User: The target is the lasso peptide biosynthesis B2 protein from Sphingomonadales.

Target sequence: MHVSRITILQYILMVPLTEIGIRVWGLKMTWRMLNAIALPASRQLEAAETEVKSHLSGLKRARRIMPIKGKCLARSLVFWWQLERRGLHATLNIGVRKKKMFRAHAWLEYEGLVLNADQQVREKYKSIAEFHQPKDMT

Starting minibinder: DDDDDIRFFFPNKRDRERALRIARKLKSRLPDYSDEELRLLAGIILHLFQAYPAGVPGFTPKKDGVEDVDDFVDFVVEALRRLRR

Computed backbone of the complex, before any changes:
């Protein structure tokens, strides 16, 4: 239940680049640039949910090594890109909350499963944007 | 252990001015937010609005739900008010 070493290297490289891209060009242009990149997408012959979870684990492992740790949006965007180009359709969510301080968070959901956030994220944050397919961010 | 902040920067002056306009609108509606929090929220609102062609799927039907940024501001303000309960 592990993604390839090449896929982990893609996370190590693309998350920092995406963090920079979001800061320089914003969300829409960064997503367009990601989708223009032709990197290999290795296939796994496992159940879709198992492959999704292996990517979550790979992203976590990559994050420990990467030189610029991306924030939740950059990590979620690269994670979504990796899944969608493999035909694994997740939803990108961006939510907000205010307790003492205002916070915003981004995460993926796959068939009702919260992936890269606390299971209680929907209790803490109100989703204000949900991207269900790549064309929703054109 | 994760950094949960979302921050956007605006390289062009027009978008920075639009974000400041949104922040000023937000101040009258969210008086308990600090100026920094209002600027963060305004930046998020503007970037999300620019990422959708029309409509924000979280509150209206896709494609035709939001005529301008003010409708999205209203949606986000209402979402934040409901969450405080």
């Amino acid at each position: 239940m592990h993604v390839s070493r090449i896929t982990i290297l893609q996370y190590i490289l693309m998350v920092p680049l995406t963090e920079i891209g979001i800061r320089v060009w914003g969300l829409k242009m960064t997503w367009r640039m990601l989708n223009a990149i032709a990197l290999p997408a290795s296939r796994q012959l496992e159940a879709a949910e198992t492959e999704v979870k292996s990517h979550l684990s790979g992203l976590k492992r990559a994050r420990r090594i990467m030189p610029i740790k991306g924030k939740c949006l950059a990590r979620s965007l690269v994670f979504w890109w990796q899944l969608e180009r493999r035909g694994l359709h997740a939803t990108l969510n961006i939510g907000v909350r205010k307790k003492k301080m205002f916070r915003a968070h981004a995460w993926l959901e796959y068939e009702g499963l919260v992936l890269n956030a606390d299971q209680q994220v929907r209790e803490k944050y109100k989703s204000i944007a949900e991207f269900h397919q790549p064309k929703d961010m054109t | 252990d994760d950094d949960d902040d979302i921050r956007f920067f605006f390289p062009n002056k027009r978008d920075r001015e639009r974000a400041l306009r949104i922040a000023r609108k937000l101040k009258s509606r969210l008086p308990d937010y600090s100026d920094e929090e209002l600027r963060l929220l305004a930046g998020i609102i503007l970037h999300l609005f620019q990422a959708y062609p029309a409509g924000v799927p979280g509150f209206t039907p896709k494609k035709d739900g939001v005529e301008d940024v003010d409708d999205f501001v209203d949606f986000v303000v209402e979402a934040l008010r409901r969450l405080r309960r």

Reply: Every structure and outcome here is computed, not measured.

User: In the first trial, does D32E weaken or strengthen binding to the target?

Reply: Neither; predicted binding is steady. The binder's loop residue Asp32 only grazes target Lys98, and the longer glutamate finds no lasting partner, so little seems at stake. The starting design remains the reference.

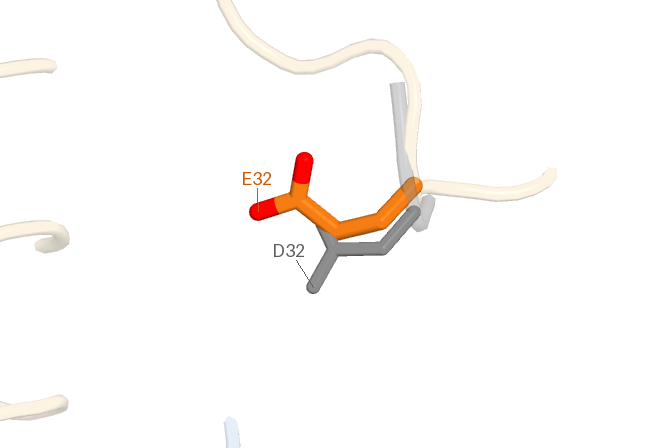
D32E, with the old side chain gray and the new one orange; target residues, blue in these close-ups, are too distant to appear here. Throughout, dashed lines are the polar contacts of just the one model drawn; the text counts only contacts that most of the models share.

User: Predict the direction in which L83F shifts affinity.

Reply: Neither direction; affinity is likely unchanged. In the binder's third helix, Leu83 lies against target Arg97, Tyr125 and Lys126. Phenylalanine trades Arg97 for Lys124, apparently an even exchange between hydrophobic side chains. Leucine stays.

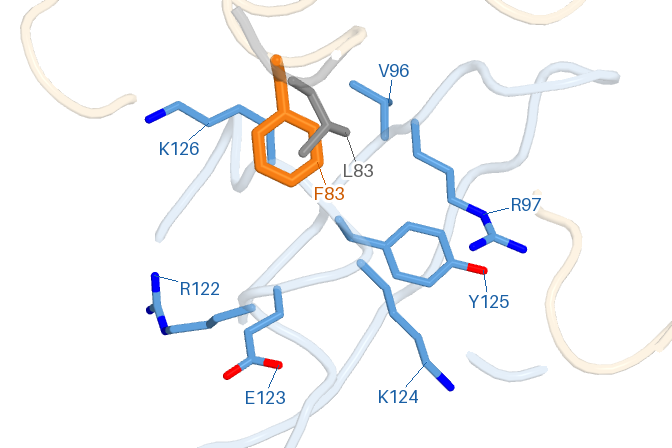
L83F with target residues including Arg97, Lys124, Tyr125 and Lys126.

User: Does D3P strengthen or weaken the complex?

Reply: It does neither in the prediction. Asp3, in the binder's N-terminal loop, touches target Lys71, whereas proline just brushes Arg103. Binder Asp4 takes over Lys71, perhaps compensating, although Ile6 loses target Cys72. The reference stands.

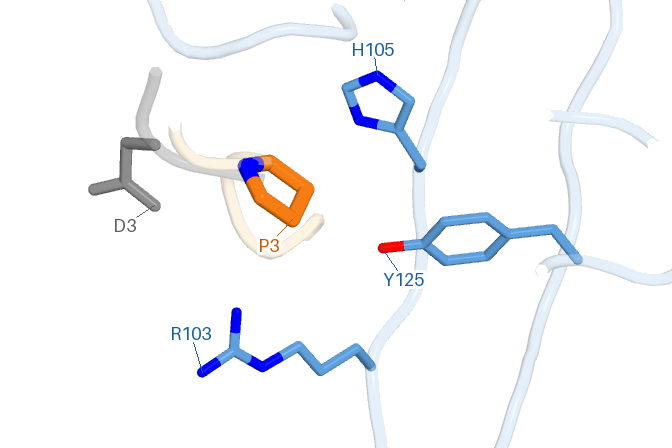
D3P, with the old binder laid onto the new pose, near target Arg103, His105 and Tyr125.

User: Would you expect P61L to loosen the binder's hold?

Reply: No, it is predicted to tighten it. Pro61, in the binder's strand, has no stable target contact, and leucine only skims target Ile128 and Ala129. Nearby, binder Gly58 gains a backbone hydrogen bond with target His132, and Val56 and Pro57 reach target Trp31, though Leu48 loses target Phe131. Replacing proline restores a backbone NH and relaxes the geometry, which may help this segment settle along the target's strand. This becomes the reference.

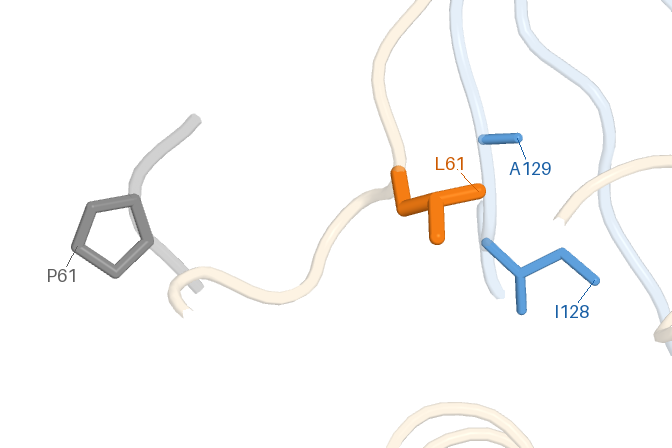
P61L, with the old binder laid onto the new pose, beside target Ile128 and Ala129.

User: True or false: the I6S variant binds less tightly than the reference.

Reply: True, it is predicted to bind less tightly. The binder's loop residue Ile6 nestles among target Cys72, Leu73, Ala104, His105 and Ala106. Small, polar serine holds none of them, and binder Phe8 also loses target Ile22. This site seems to need nonpolar bulk, so isoleucine stays.

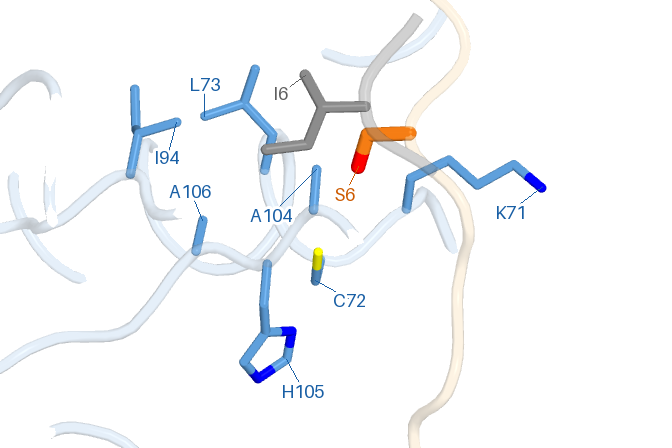
I6S with target residues including Cys72, Leu73, Ala104, His105 and Ala106.

User: Does E37A weaken or strengthen binding?

Reply: Neither; modelled binding holds steady. Glu37, in the binder's second helix, forms a salt bridge with target Lys98 and a hydrogen bond to the backbone of Phe102. Alanine keeps only a packing contact with Phe102, suggesting those polar bonds add little overall. The reference keeps glutamate.

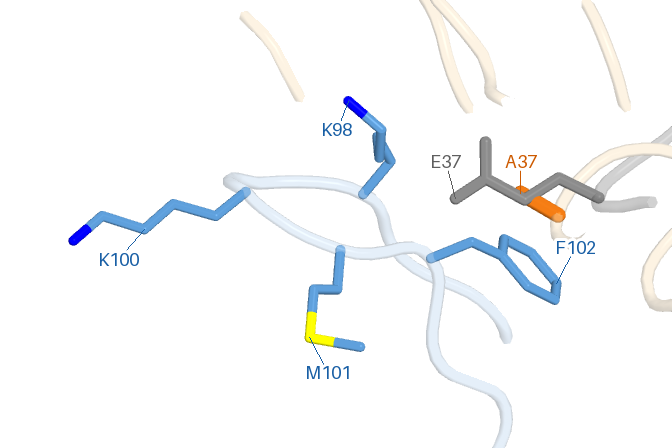
E37A near target Lys98, Lys100, Met101 and Phe102.

User: Which way does F72R shift affinity?

Reply: Downward; affinity likely drops sharply. Phe72, in the binder's third helix, rests on target Ile128, and arginine loses that contact. Binder Lys62 also loses its backbone hydrogen bond with Ile128, while Ile6 and Pro57 leave target Cys72 and Trp31. A charged side chain probably makes a poor substitute for a ring against this hydrophobic spot. Phenylalanine stays.

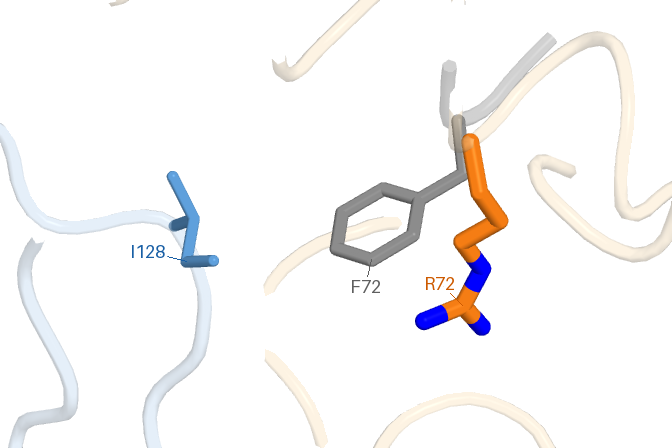
F72R beside target Ile128.

User: On the current reference, does D32E strengthen or weaken the complex?

Reply: Again it is predicted to do neither. The faint contact with target Lys98 disappears, and binder Asp4 gains a backbone hydrogen bond to target His105, with no evident net effect. The substitution is left out.

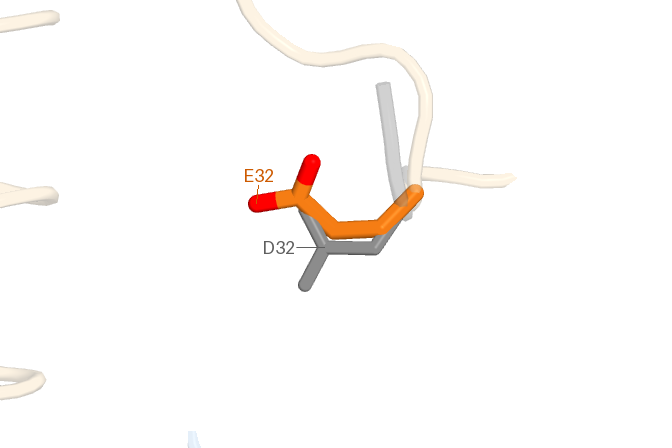
D32E, with no target residue near enough to draw.

User: Would you expect A79P to loosen the hold?

Reply: Yes, the predicted hold loosens. Proline touches target Lys126 just as the binder's Ala79 does, but Phe72 in the same helix loses target Ile128, and Ile6 and Pro57 lose Cys72 and Trp31 on the target. Proline cannot donate a helical hydrogen bond, so distortion of the third helix is a plausible cause. Alanine stays.

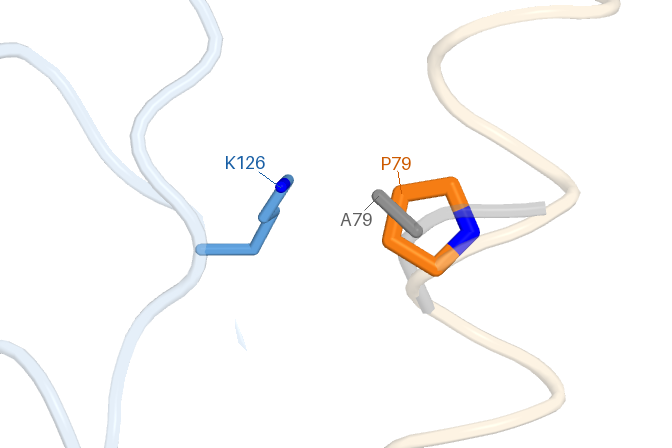
A79P beside target Lys126.

User: True or false: the A51M variant binds less tightly than the reference.

Reply: False; it is predicted to bind more tightly. In the reference, Ala51 of the binder's second helix makes no consistent target contact. Methionine reaches target Leu27, Lys28 and Phe131, its long, flexible, nonpolar side chain apparently filling space that alanine leaves empty. It joins Leu61 in the new reference.

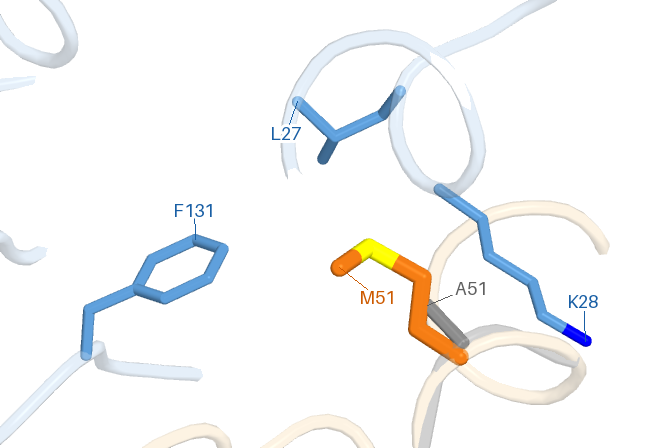
A51M with target Leu27, Lys28 and Phe131.

User: Does L61H weaken or strengthen binding?

Reply: It weakens predicted binding. Where the binder's Leu61 only skims the target, histidine hydrogen-bonds to the backbone of Ile128 and touches Ala129. However, binder Gly58 and Thr60 lose their backbone hydrogen bonds with target His132 and Glu130, and Phe59 shifts from target Ala129 to Trp31. The new bond seems to come at the expense of strand pairing, so merely avoiding proline is not enough. Leucine stays.

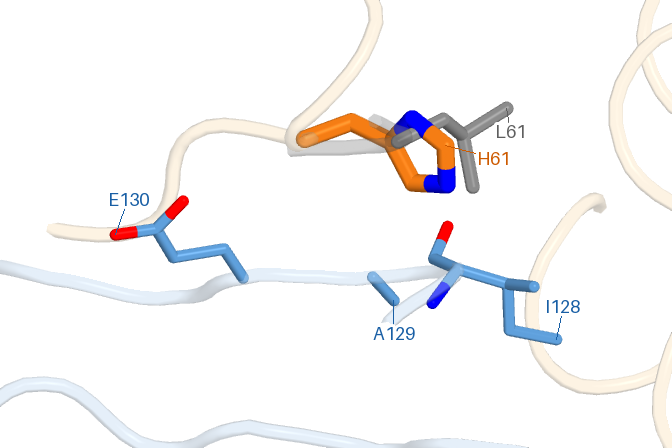
L61H beside target Ile128, Ala129 and Glu130.

User: Predict how D5N shifts affinity.

Reply: It likely stays unchanged. The binder's loop residue Asp5 lightly touches target Lys71 and Ala104, while asparagine leans on Arg103. Binder Ile6 gains a backbone hydrogen bond with target Ala104 as Asp4 loses its bond to His105. The charge at position 5 appears dispensable, and the reference stands.

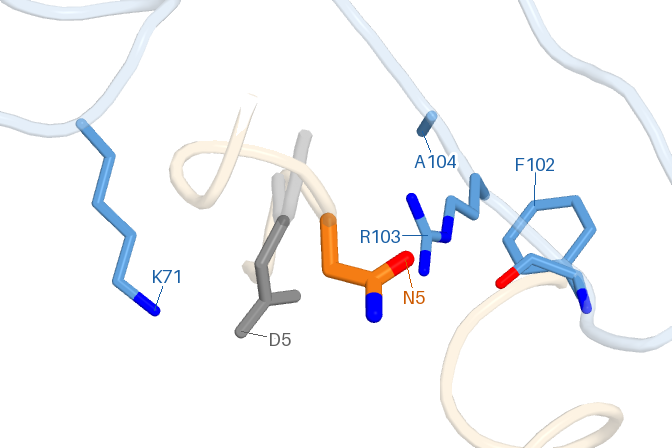
D5N near target Lys71, Phe102, Arg103 and Ala104.

User: Does F72P strengthen or weaken the complex?

Reply: It weakens the modelled complex greatly. Like arginine, proline gives up the binder's contact with target Ile128, and Ile6 and Pro57 again lose target Cys72 and Trp31. A new salt bridge from binder Asp4 to target Arg75 does not compensate. Proline may strain the helix too, but both substitutions point to the missing ring, so Phe72 stays.

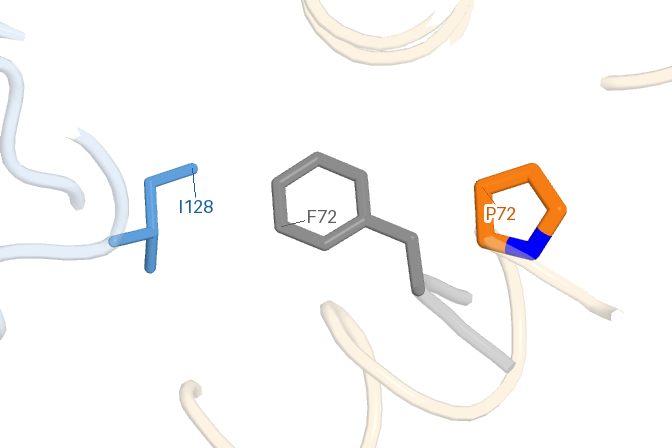
F72P beside target Ile128.

User: Would you expect R84E to loosen the hold?

Reply: No, the predicted hold is unchanged. At the end of the binder's third helix, arginine and glutamate alike only graze target Lys98, probably too distantly for charge to matter. Small contact changes elsewhere have no apparent net effect. Arginine stays.

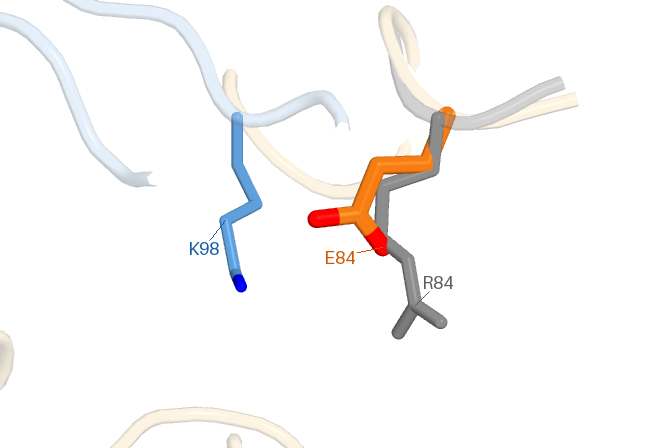
R84E near target Lys98.

User: True or false: the E37I variant binds less tightly than the reference.

Reply: True, and by a large predicted margin. Isoleucine still touches target Phe102 but drops the bond to its backbone and the salt bridge with Lys98. Alanine lost those without penalty, so they are an unlikely explanation. Here binder Tyr33 also loses Phe102, and Ile6 loses target Cys72. A bulky, beta-branched side chain may crowd this site or suit the helix poorly. Glutamate stays.

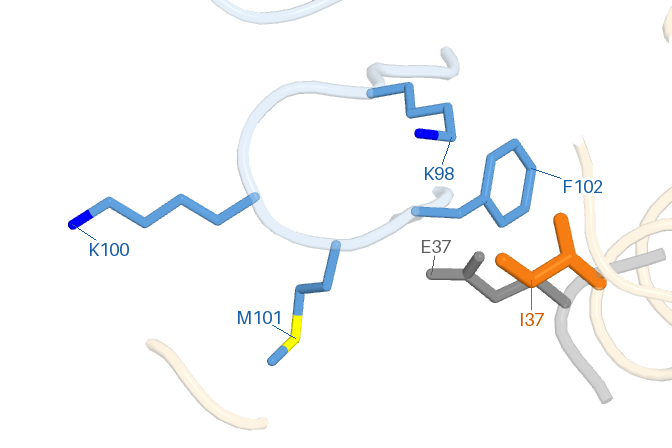
E37I near target Lys98, Lys100, Met101 and Phe102.

User: Does F8N weaken or strengthen binding?

Reply: It weakens it in the prediction. The binder's loop residue Phe8 covers target Ile22, Leu27 and Leu73, a hydrophobic patch that polar asparagine abandons. Neighbouring Ile6 loses target Cys72 and Ala106 as well, suggesting that these binder residues anchor the loop together. Phenylalanine stays.

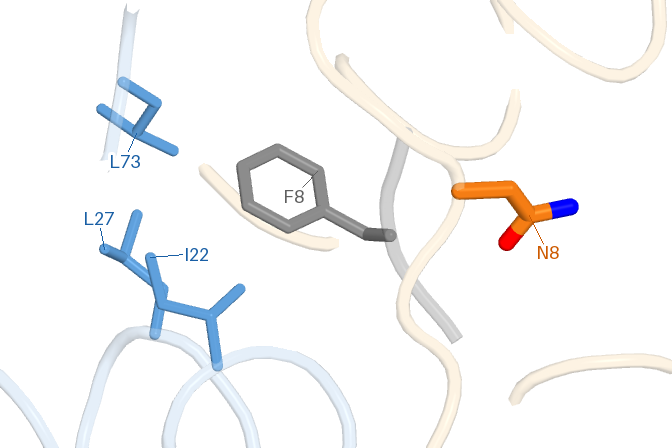
F8N with target Ile22, Leu27 and Leu73.

User: In which direction does F75Y move affinity?

Reply: Neither; affinity is likely about the same. In the binder's third helix, tyrosine sits against target Ile128 just as Phe75 does. The ring is preserved and the added hydroxyl seems tolerated. The reference stands.

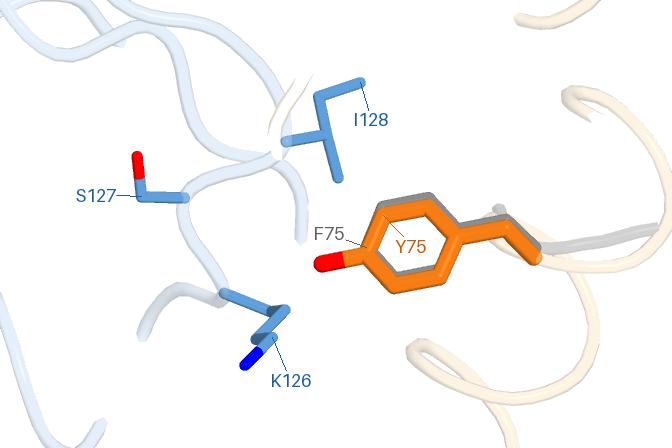
F75Y near target Lys126, Ser127 and Ile128.

User: Does D4K strengthen or weaken the complex?

Reply: It is predicted to do neither. The binder's loop residue Asp4 hydrogen-bonds to target His105 and Tyr125 and pairs with the backbone of Ala104. Lysine retains only a packing contact with His105, but binder Ile6 takes up a backbone bond with Ala104. The loop appears able to rearrange its polar contacts at little cost. Aspartate stays.

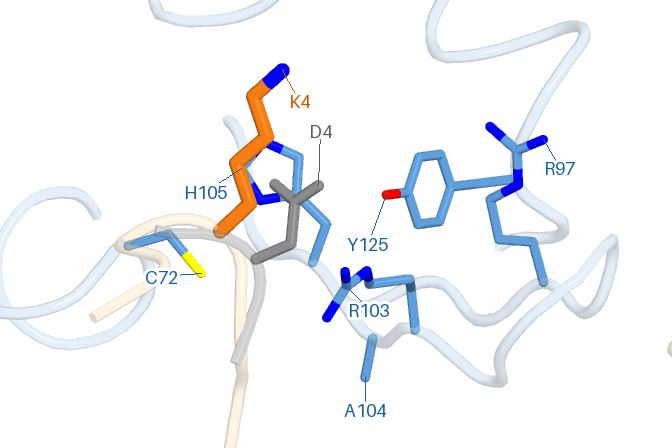
D4K with target residues including Arg103, Ala104, His105 and Tyr125.

User: Which design is best overall, and what does this target want from a binder?

Reply: The best predicted design is A51M+P61L, which improves on the start and has a confidently modelled interface.

Final sequence: DDDDDIRFFFPNKRDRERALRIARKLKSRLPDYSDEELRLLAGIILHLFQMYPAGVPGFTLKKDGVEDVDDFVDFVVEALRRLRR

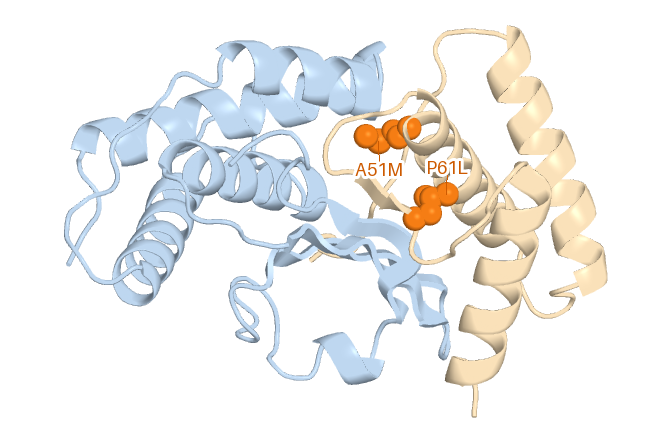
The final complex, with the target pale blue, the binder pale orange and the side chains that differ from the start as orange spheres.

The predictions favor substantial hydrophobic side chains at the binder's anchors: Ile6 against target Cys72, Leu73 and Ala104 to Ala106; Phe8 over Ile22, Leu27 and Leu73; Met51 reaching Leu27, Lys28 and Phe131; and Phe72 on Ile128, where position 75 accepts either phenylalanine or tyrosine. They also favor leucine at binder position 61, apparently because it supports backbone pairing along target Ile128 to His132. Binder Leu40, Leu41 and Ile44 gather around target Phe102, though no trial tests them.

The substitutions tried at binder positions 3, 4, 5, 32, 83 and 84 make little predicted difference, and the salt bridge from Glu37 appears optional. The predictions disfavor polar or charged replacements for the hydrophobic anchors, proline at 72 or 79 in the third helix, proline or histidine at 61, and isoleucine at 37.